Student: The binder covers a mostly helical surface of 7,8-dihydroneopterin aldolase from Alteromonadaceae, where hydrophobic side chains lie among polar and acidic ones.

The target sequence is: MDQVFLQNLNVKTYIGVFAWEQRIQQELILDIKIDWPNHLSAKNDDLTLALDYSQVADLVLIFCENNQFELIETLAESLCELLRAQFSFSAIELKITKPGAIPEAEVGISISRKYA

The starting binder, a nanobody, is: EVQLLESGGGEVQPGGSLRLSCAASGFTHDNDASHWYRQAPGKQREWVSTISRPGQPTYAESVKGRFTISRDNAKNTLYLQMSSLRAEDTAVYYCARIYFGRRSTLVWGQGTLVTVKP

With each chain numbered sequentially, how do they meet?

Tutor: The binder's CDR1 and CDR2 loops sit by target A85 and Q86. Its CDR3 covers target Q55, D58, L59, I62 and N66, while its framework reaches N66 and Q68. All structures and binding effects discussed here are computed, and none is measured.

Student: What does A33H do in CDR1?

Tutor: It is predicted to bind far worse. The binder's A33 rests against target A85 and Q86, with a backbone hydrogen bond to Q86. With histidine, the binder has no reliable placement. Perhaps a rigid, polar ring cannot fit there.

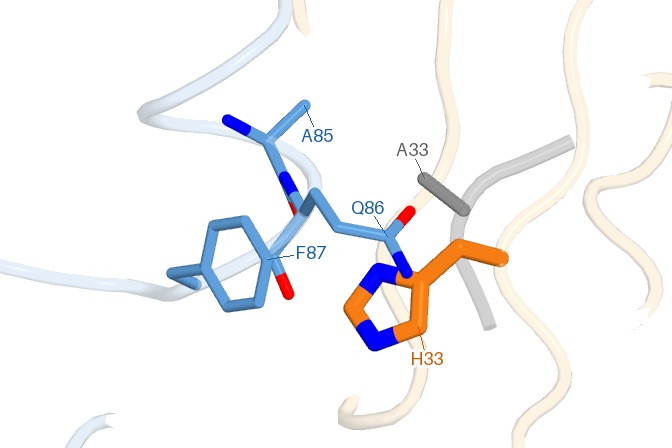
A33H beside target A85, Q86 and F87, with the old side chain gray, the new one orange and target residues blue. Here and below, any dashes link polar atoms that lie close in one sampled model; the text goes by what most predictions agree on, which may be fewer bonds.

Student: And F100Y, in CDR3?

Tutor: That swap is expected to reduce affinity sharply. The binder's F100 lies against target Q55, L59 and Q86. Tyrosine adds only a hydroxyl, yet no convincing complex emerges, which suggests that a polar group is costly to bury here.

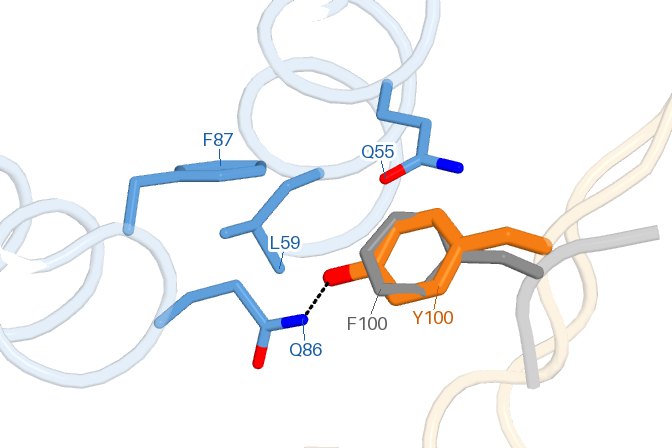
F100Y with target Q55, L59, Q86 and F87.

Student: What about reversing a CDR1 charge with D32R?

Tutor: It is computed to be strongly unfavorable. The binder's D32 touches target Q86 and hydrogen-bonds to it, whereas the arginine variant's position is uncertain. Arginine is longer and donates hydrogen bonds where aspartate accepts them, so either difference could matter.

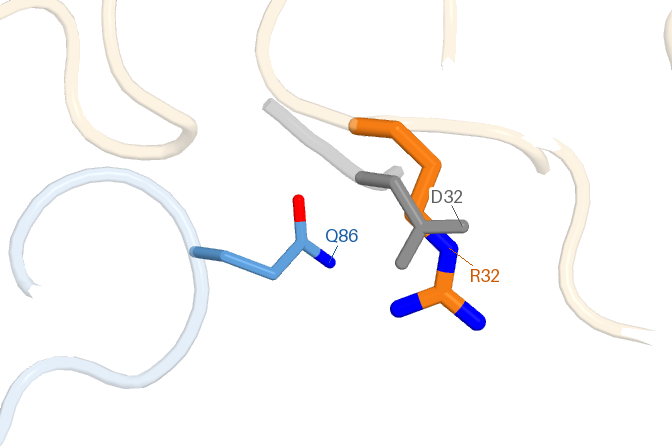
D32R next to target Q86.

Student: How does S104I fare in CDR3?

Tutor: This variant is expected to be a much weaker binder. The binder's S104 sits against target D58 and hydrogen-bonds to it. Isoleucine leaves the docking unresolved, plausibly because it puts hydrocarbon beside a carboxylate that needs a polar partner.

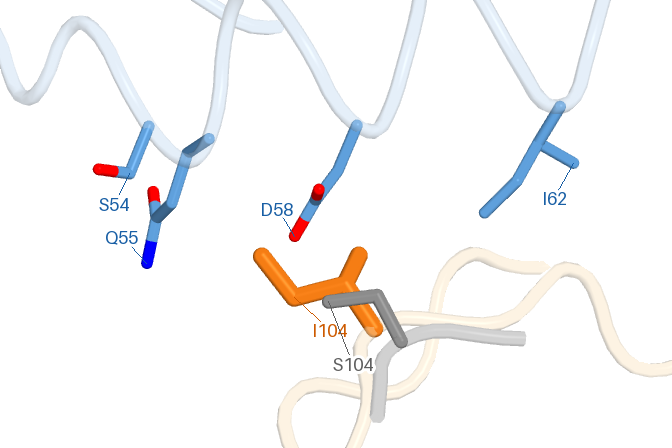
S104I laid onto the earlier design's pose, with target S54, Q55, D58 and I62.

Student: What happens with R53T in CDR2?

Tutor: It is predicted to improve binding, and it replaces the start as the best design so far. The binder's R53 makes a backbone-to-backbone hydrogen bond with target A85. Threonine keeps that, adds hydrogen bonds to target S88 and the Q86 backbone, and nestles against Q86. A short side chain with a hydroxyl seems to suit this helix end, although binder D32 loses its packing against Q86.

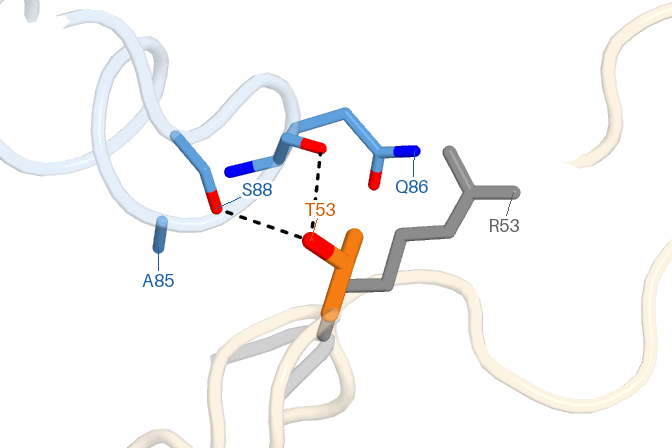
R53T with target A85, Q86 and S88.

Student: With T53 in place, what does D32Y do?

Tutor: It is predicted to impair binding severely. The binder's D32 still hydrogen-bonds to target Q86, and tyrosine yields no trustworthy arrangement. Since tyrosine and arginine are both large, bulk or loss of the carboxylate could explain both results.

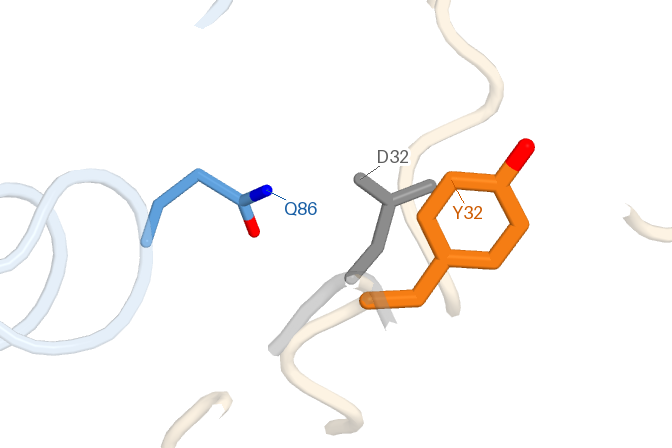
D32Y beside target Q86.

Student: And Q56E, in CDR2?

Tutor: Predicted binding is about the same, so Q56 stays. The glutamine has no lasting contact, and glutamate only grazes target R84. The opposite charges apparently meet too loosely to matter.

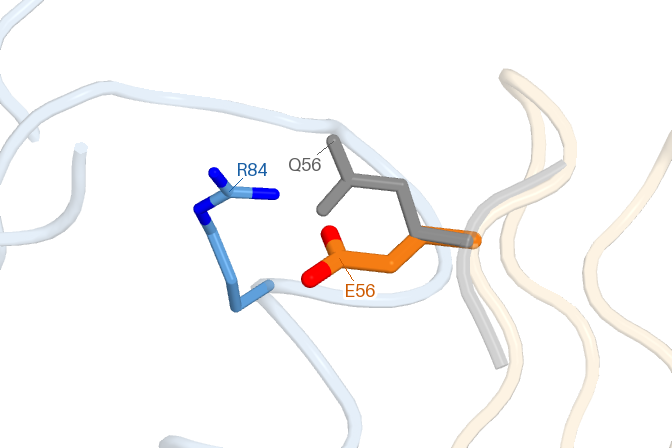
Q56E with target R84.

Student: What comes of F100Q?

Tutor: The variant is predicted to bind much worse. In the best design so far, F100 leans on target Q55 and Q86, while glutamine gives no dependable binding geometry. Taken with tyrosine, this suggests a need for a nonpolar ring, even beside target glutamines.

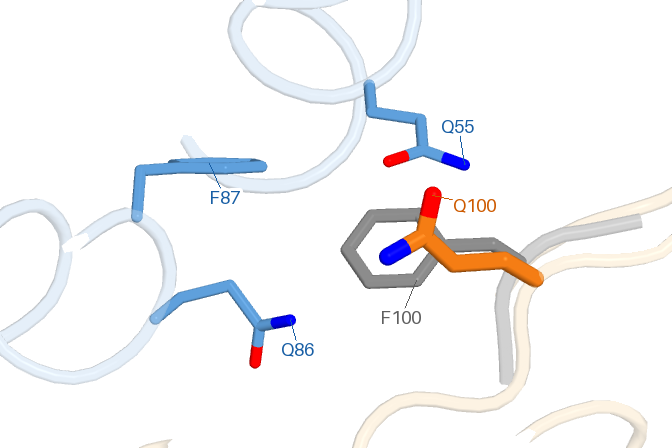
F100Q superimposed on the earlier design's pose, with target Q55, Q86 and F87.

Student: How about A33M?

Tutor: It is expected to enhance affinity, and it is carried forward. Alanine contacts target A85 and Q86; methionine lies against L59 and Q86, without the old backbone hydrogen bond. Its flexible, nonpolar chain may reach the leucine in a way that histidine cannot.

The whole binder also shifts. Its framework Y37 now meets target N66, and its Q44 touches target Y14 and hydrogen-bonds to the Q22 backbone. Binder D32 loses its hydrogen bond to Q86, and T53 loses those to the A85 and Q86 backbones. The benefit may therefore come partly from the new placement.

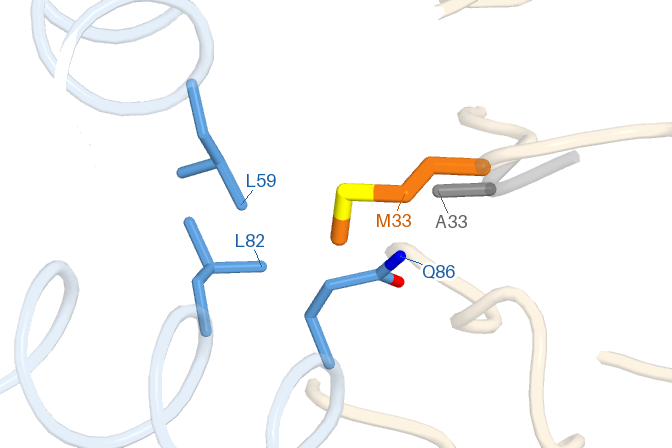
A33M with the old binder laid onto the new pose, showing target L59, L82 and Q86.

Student: What does Q56E do in this shifted pose?

Tutor: It is computed to be roughly neutral and is not kept. Either residue rests on target A85, whose methyl group offers a charge no partner. A hydrogen bond appears between binder Y37 and target N67, without evident benefit.

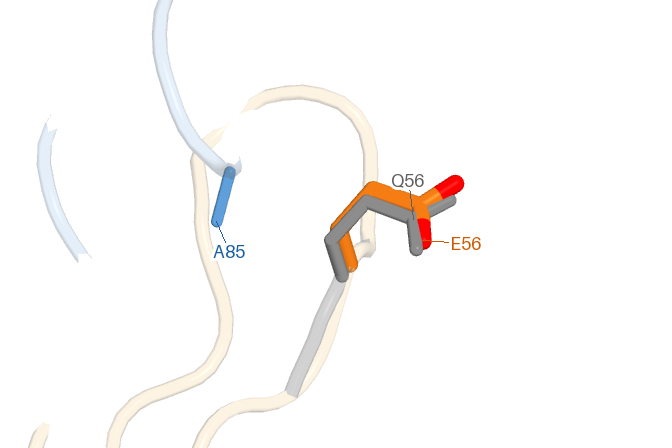
Q56E next to target A85.

Student: And S104H?

Tutor: That swap is expected to reduce affinity, so serine stays. Histidine touches target D58 and hydrogen-bonds to it, just as serine does. The contacts do not explain the loss.

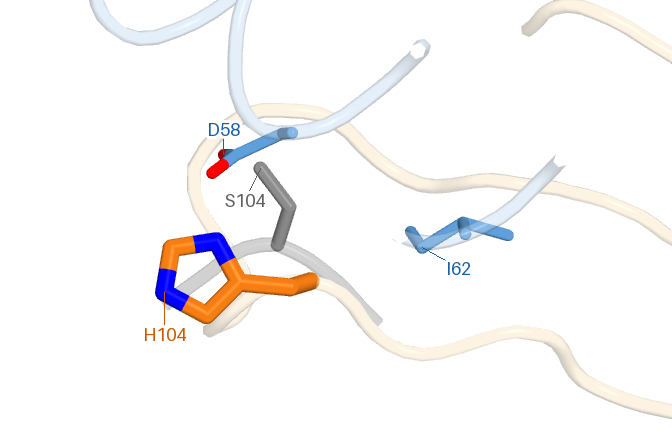
S104H with target D58 and I62.

Student: What about S52N in CDR2?

Tutor: It is computed to be unfavorable and is dropped. The binder's S52 contacts target A85 and Q86 and hydrogen-bonds to the A85 backbone. Asparagine bonds to both backbones but packs only against Q86, and the binder moves. Its M33 gains target L82 and A85, and its T58 gains A85. However, its Y37 leaves target N66, and its Q44 leaves Y14 and Q22. Those framework losses may outweigh the local gains.

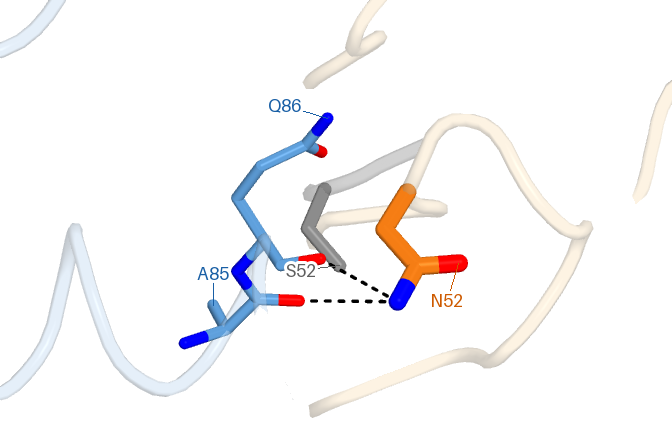
S52N beside target A85 and Q86.

Student: How does T58V fare in the same loop?

Tutor: This variant is expected to be a stronger binder and becomes the best design so far. Threonine touches target E81, while valine touches both E81 and L82. Exchanging a hydroxyl for a methyl preserves the branched shape and probably gives the leucine a more compatible neighbor.

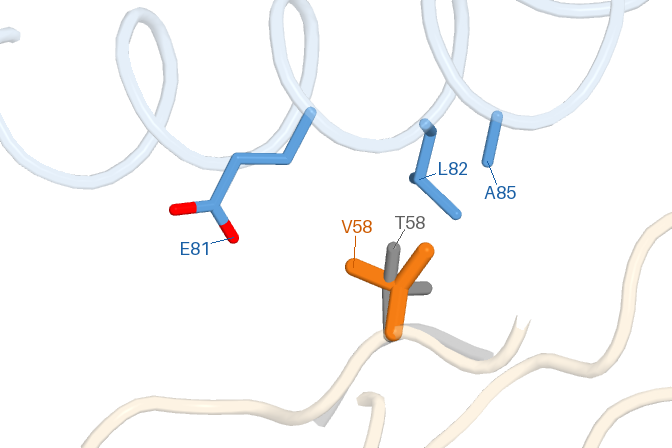
T58V with target E81, L82 and A85.

Student: And Q56E alongside V58?

Tutor: Expected affinity is essentially unchanged, and glutamine remains. Both side chains lie on target A85, so the charge again seems to add nothing. Binder M33 picks up target L82, to no clear effect.

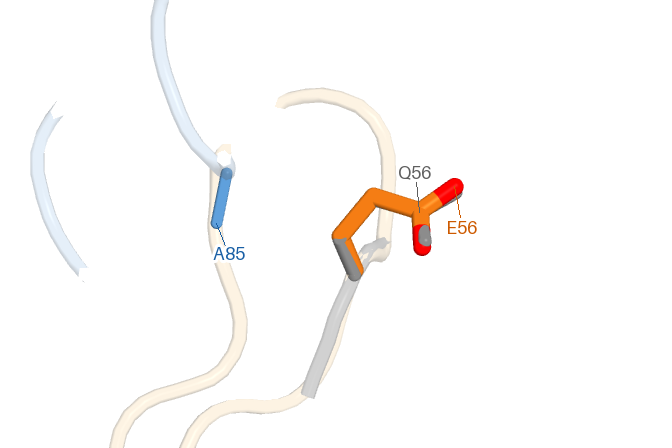
Q56E shown with target A85.

Student: What does I98L do in CDR3?

Tutor: It is predicted to bind better, and the swap is kept. At this stage the binder's I98 contacts target I62, whereas leucine reaches both L59 and I62. The two side chains are the same size, but leucine branches farther from the backbone, which likely fits this hydrophobic patch more closely.

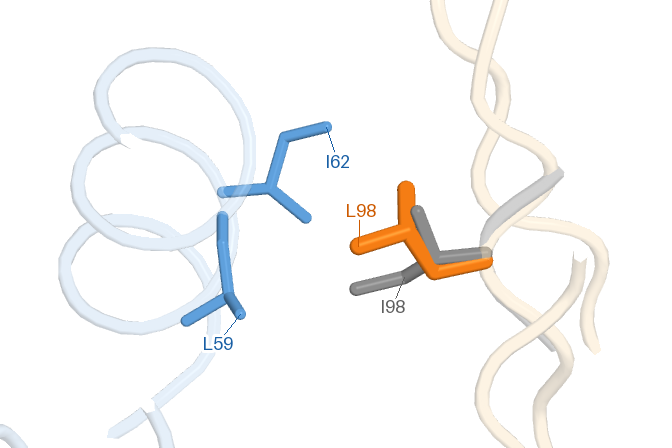
I98L with target L59 and I62.

Student: What about P54G in CDR2?

Tutor: Predicted binding hardly changes, so proline stays. The binder's P54 touches target Q86, and glycine makes no persistent contact. That suggests the proline contact contributes little.

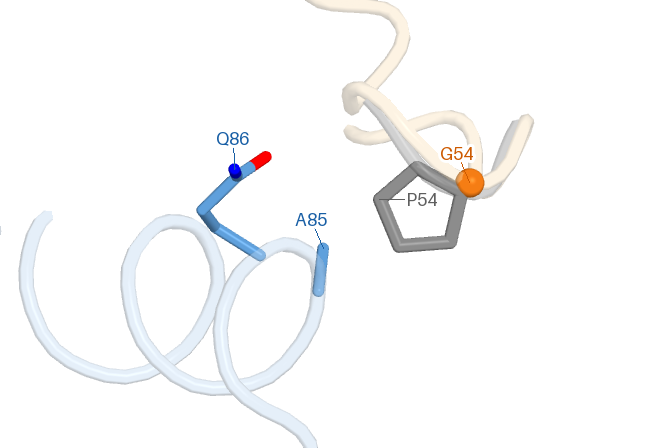
P54G near target A85 and Q86.

Student: And S34T in CDR1?

Tutor: It is computed to be about neutral and is not adopted. Neither residue steadily engages the target, so the added methyl presumably has nothing there to act on.

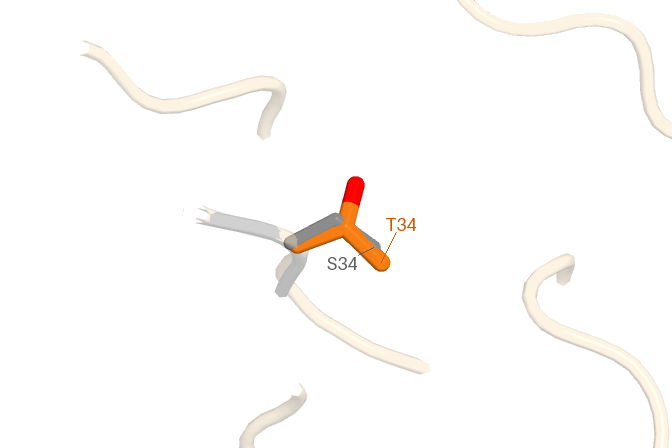
S34T, with no target residue close enough to be drawn.

Student: What happens with S52F?

Tutor: It is predicted to impair binding greatly. Serine fits against target A85 and Q86 and bonds to the A85 backbone, while phenylalanine leaves the binder without a credible placement. With asparagine also unfavorable, the position appears to prefer something small.

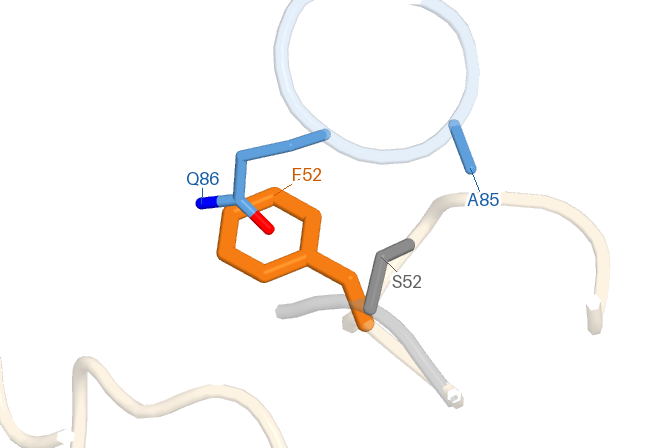
S52F overlaid on the earlier design's pose, with target A85 and Q86.

Student: Which design is best overall?

Tutor: The one carrying A33M, R53T, T58V and I98L. It is predicted to bind far better than the start, and its interface is modelled with confidence.

Its sequence is: EVQLLESGGGEVQPGGSLRLSCAASGFTHDNDMSHWYRQAPGKQREWVSTISTPGQPVYAESVKGRFTISRDNAKNTLYLQMSSLRAEDTAVYYCARLYFGRRSTLVWGQGTLVTVKP

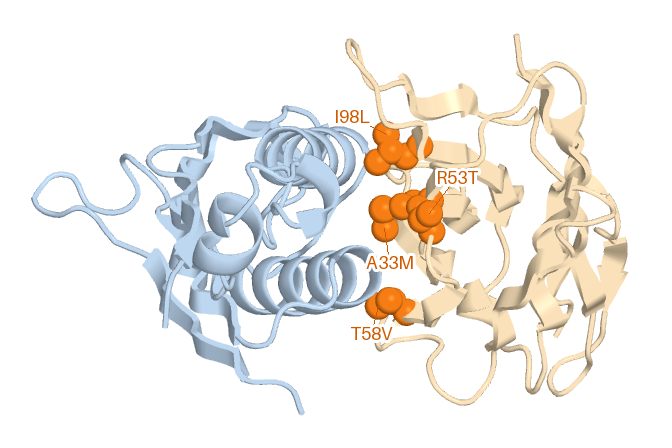
The whole final complex, with the target pale blue, the binder pale orange and side chains that differ from the start as orange spheres.

Student: So what does this target want from a binder?

Tutor: The predictions favor well-fitted nonpolar side chains over its helices. Binder M33, L98 and F100 share target L59, while L98 and L106 cover I62. Binder V58 joins W47 and T50 on target L82, with W47 also reaching F63.

Around that patch, they favor small hydrogen-bonding residues: binder S52 and T53 at the helix end formed by target A85 and Q86, and S104 at target D58. The framework takes part too, with binder Q44 and E46 at target Q68, Y37 and W108 at N66, and K64 in a salt bridge with E81. The swaps tried at binder positions 34, 54 and 56 make little difference.

The predictions argue against larger residues at binder positions 52 and 104 and, at least in the earlier pose, against polar groups at 100, histidine at 33 and bulky replacements for D32.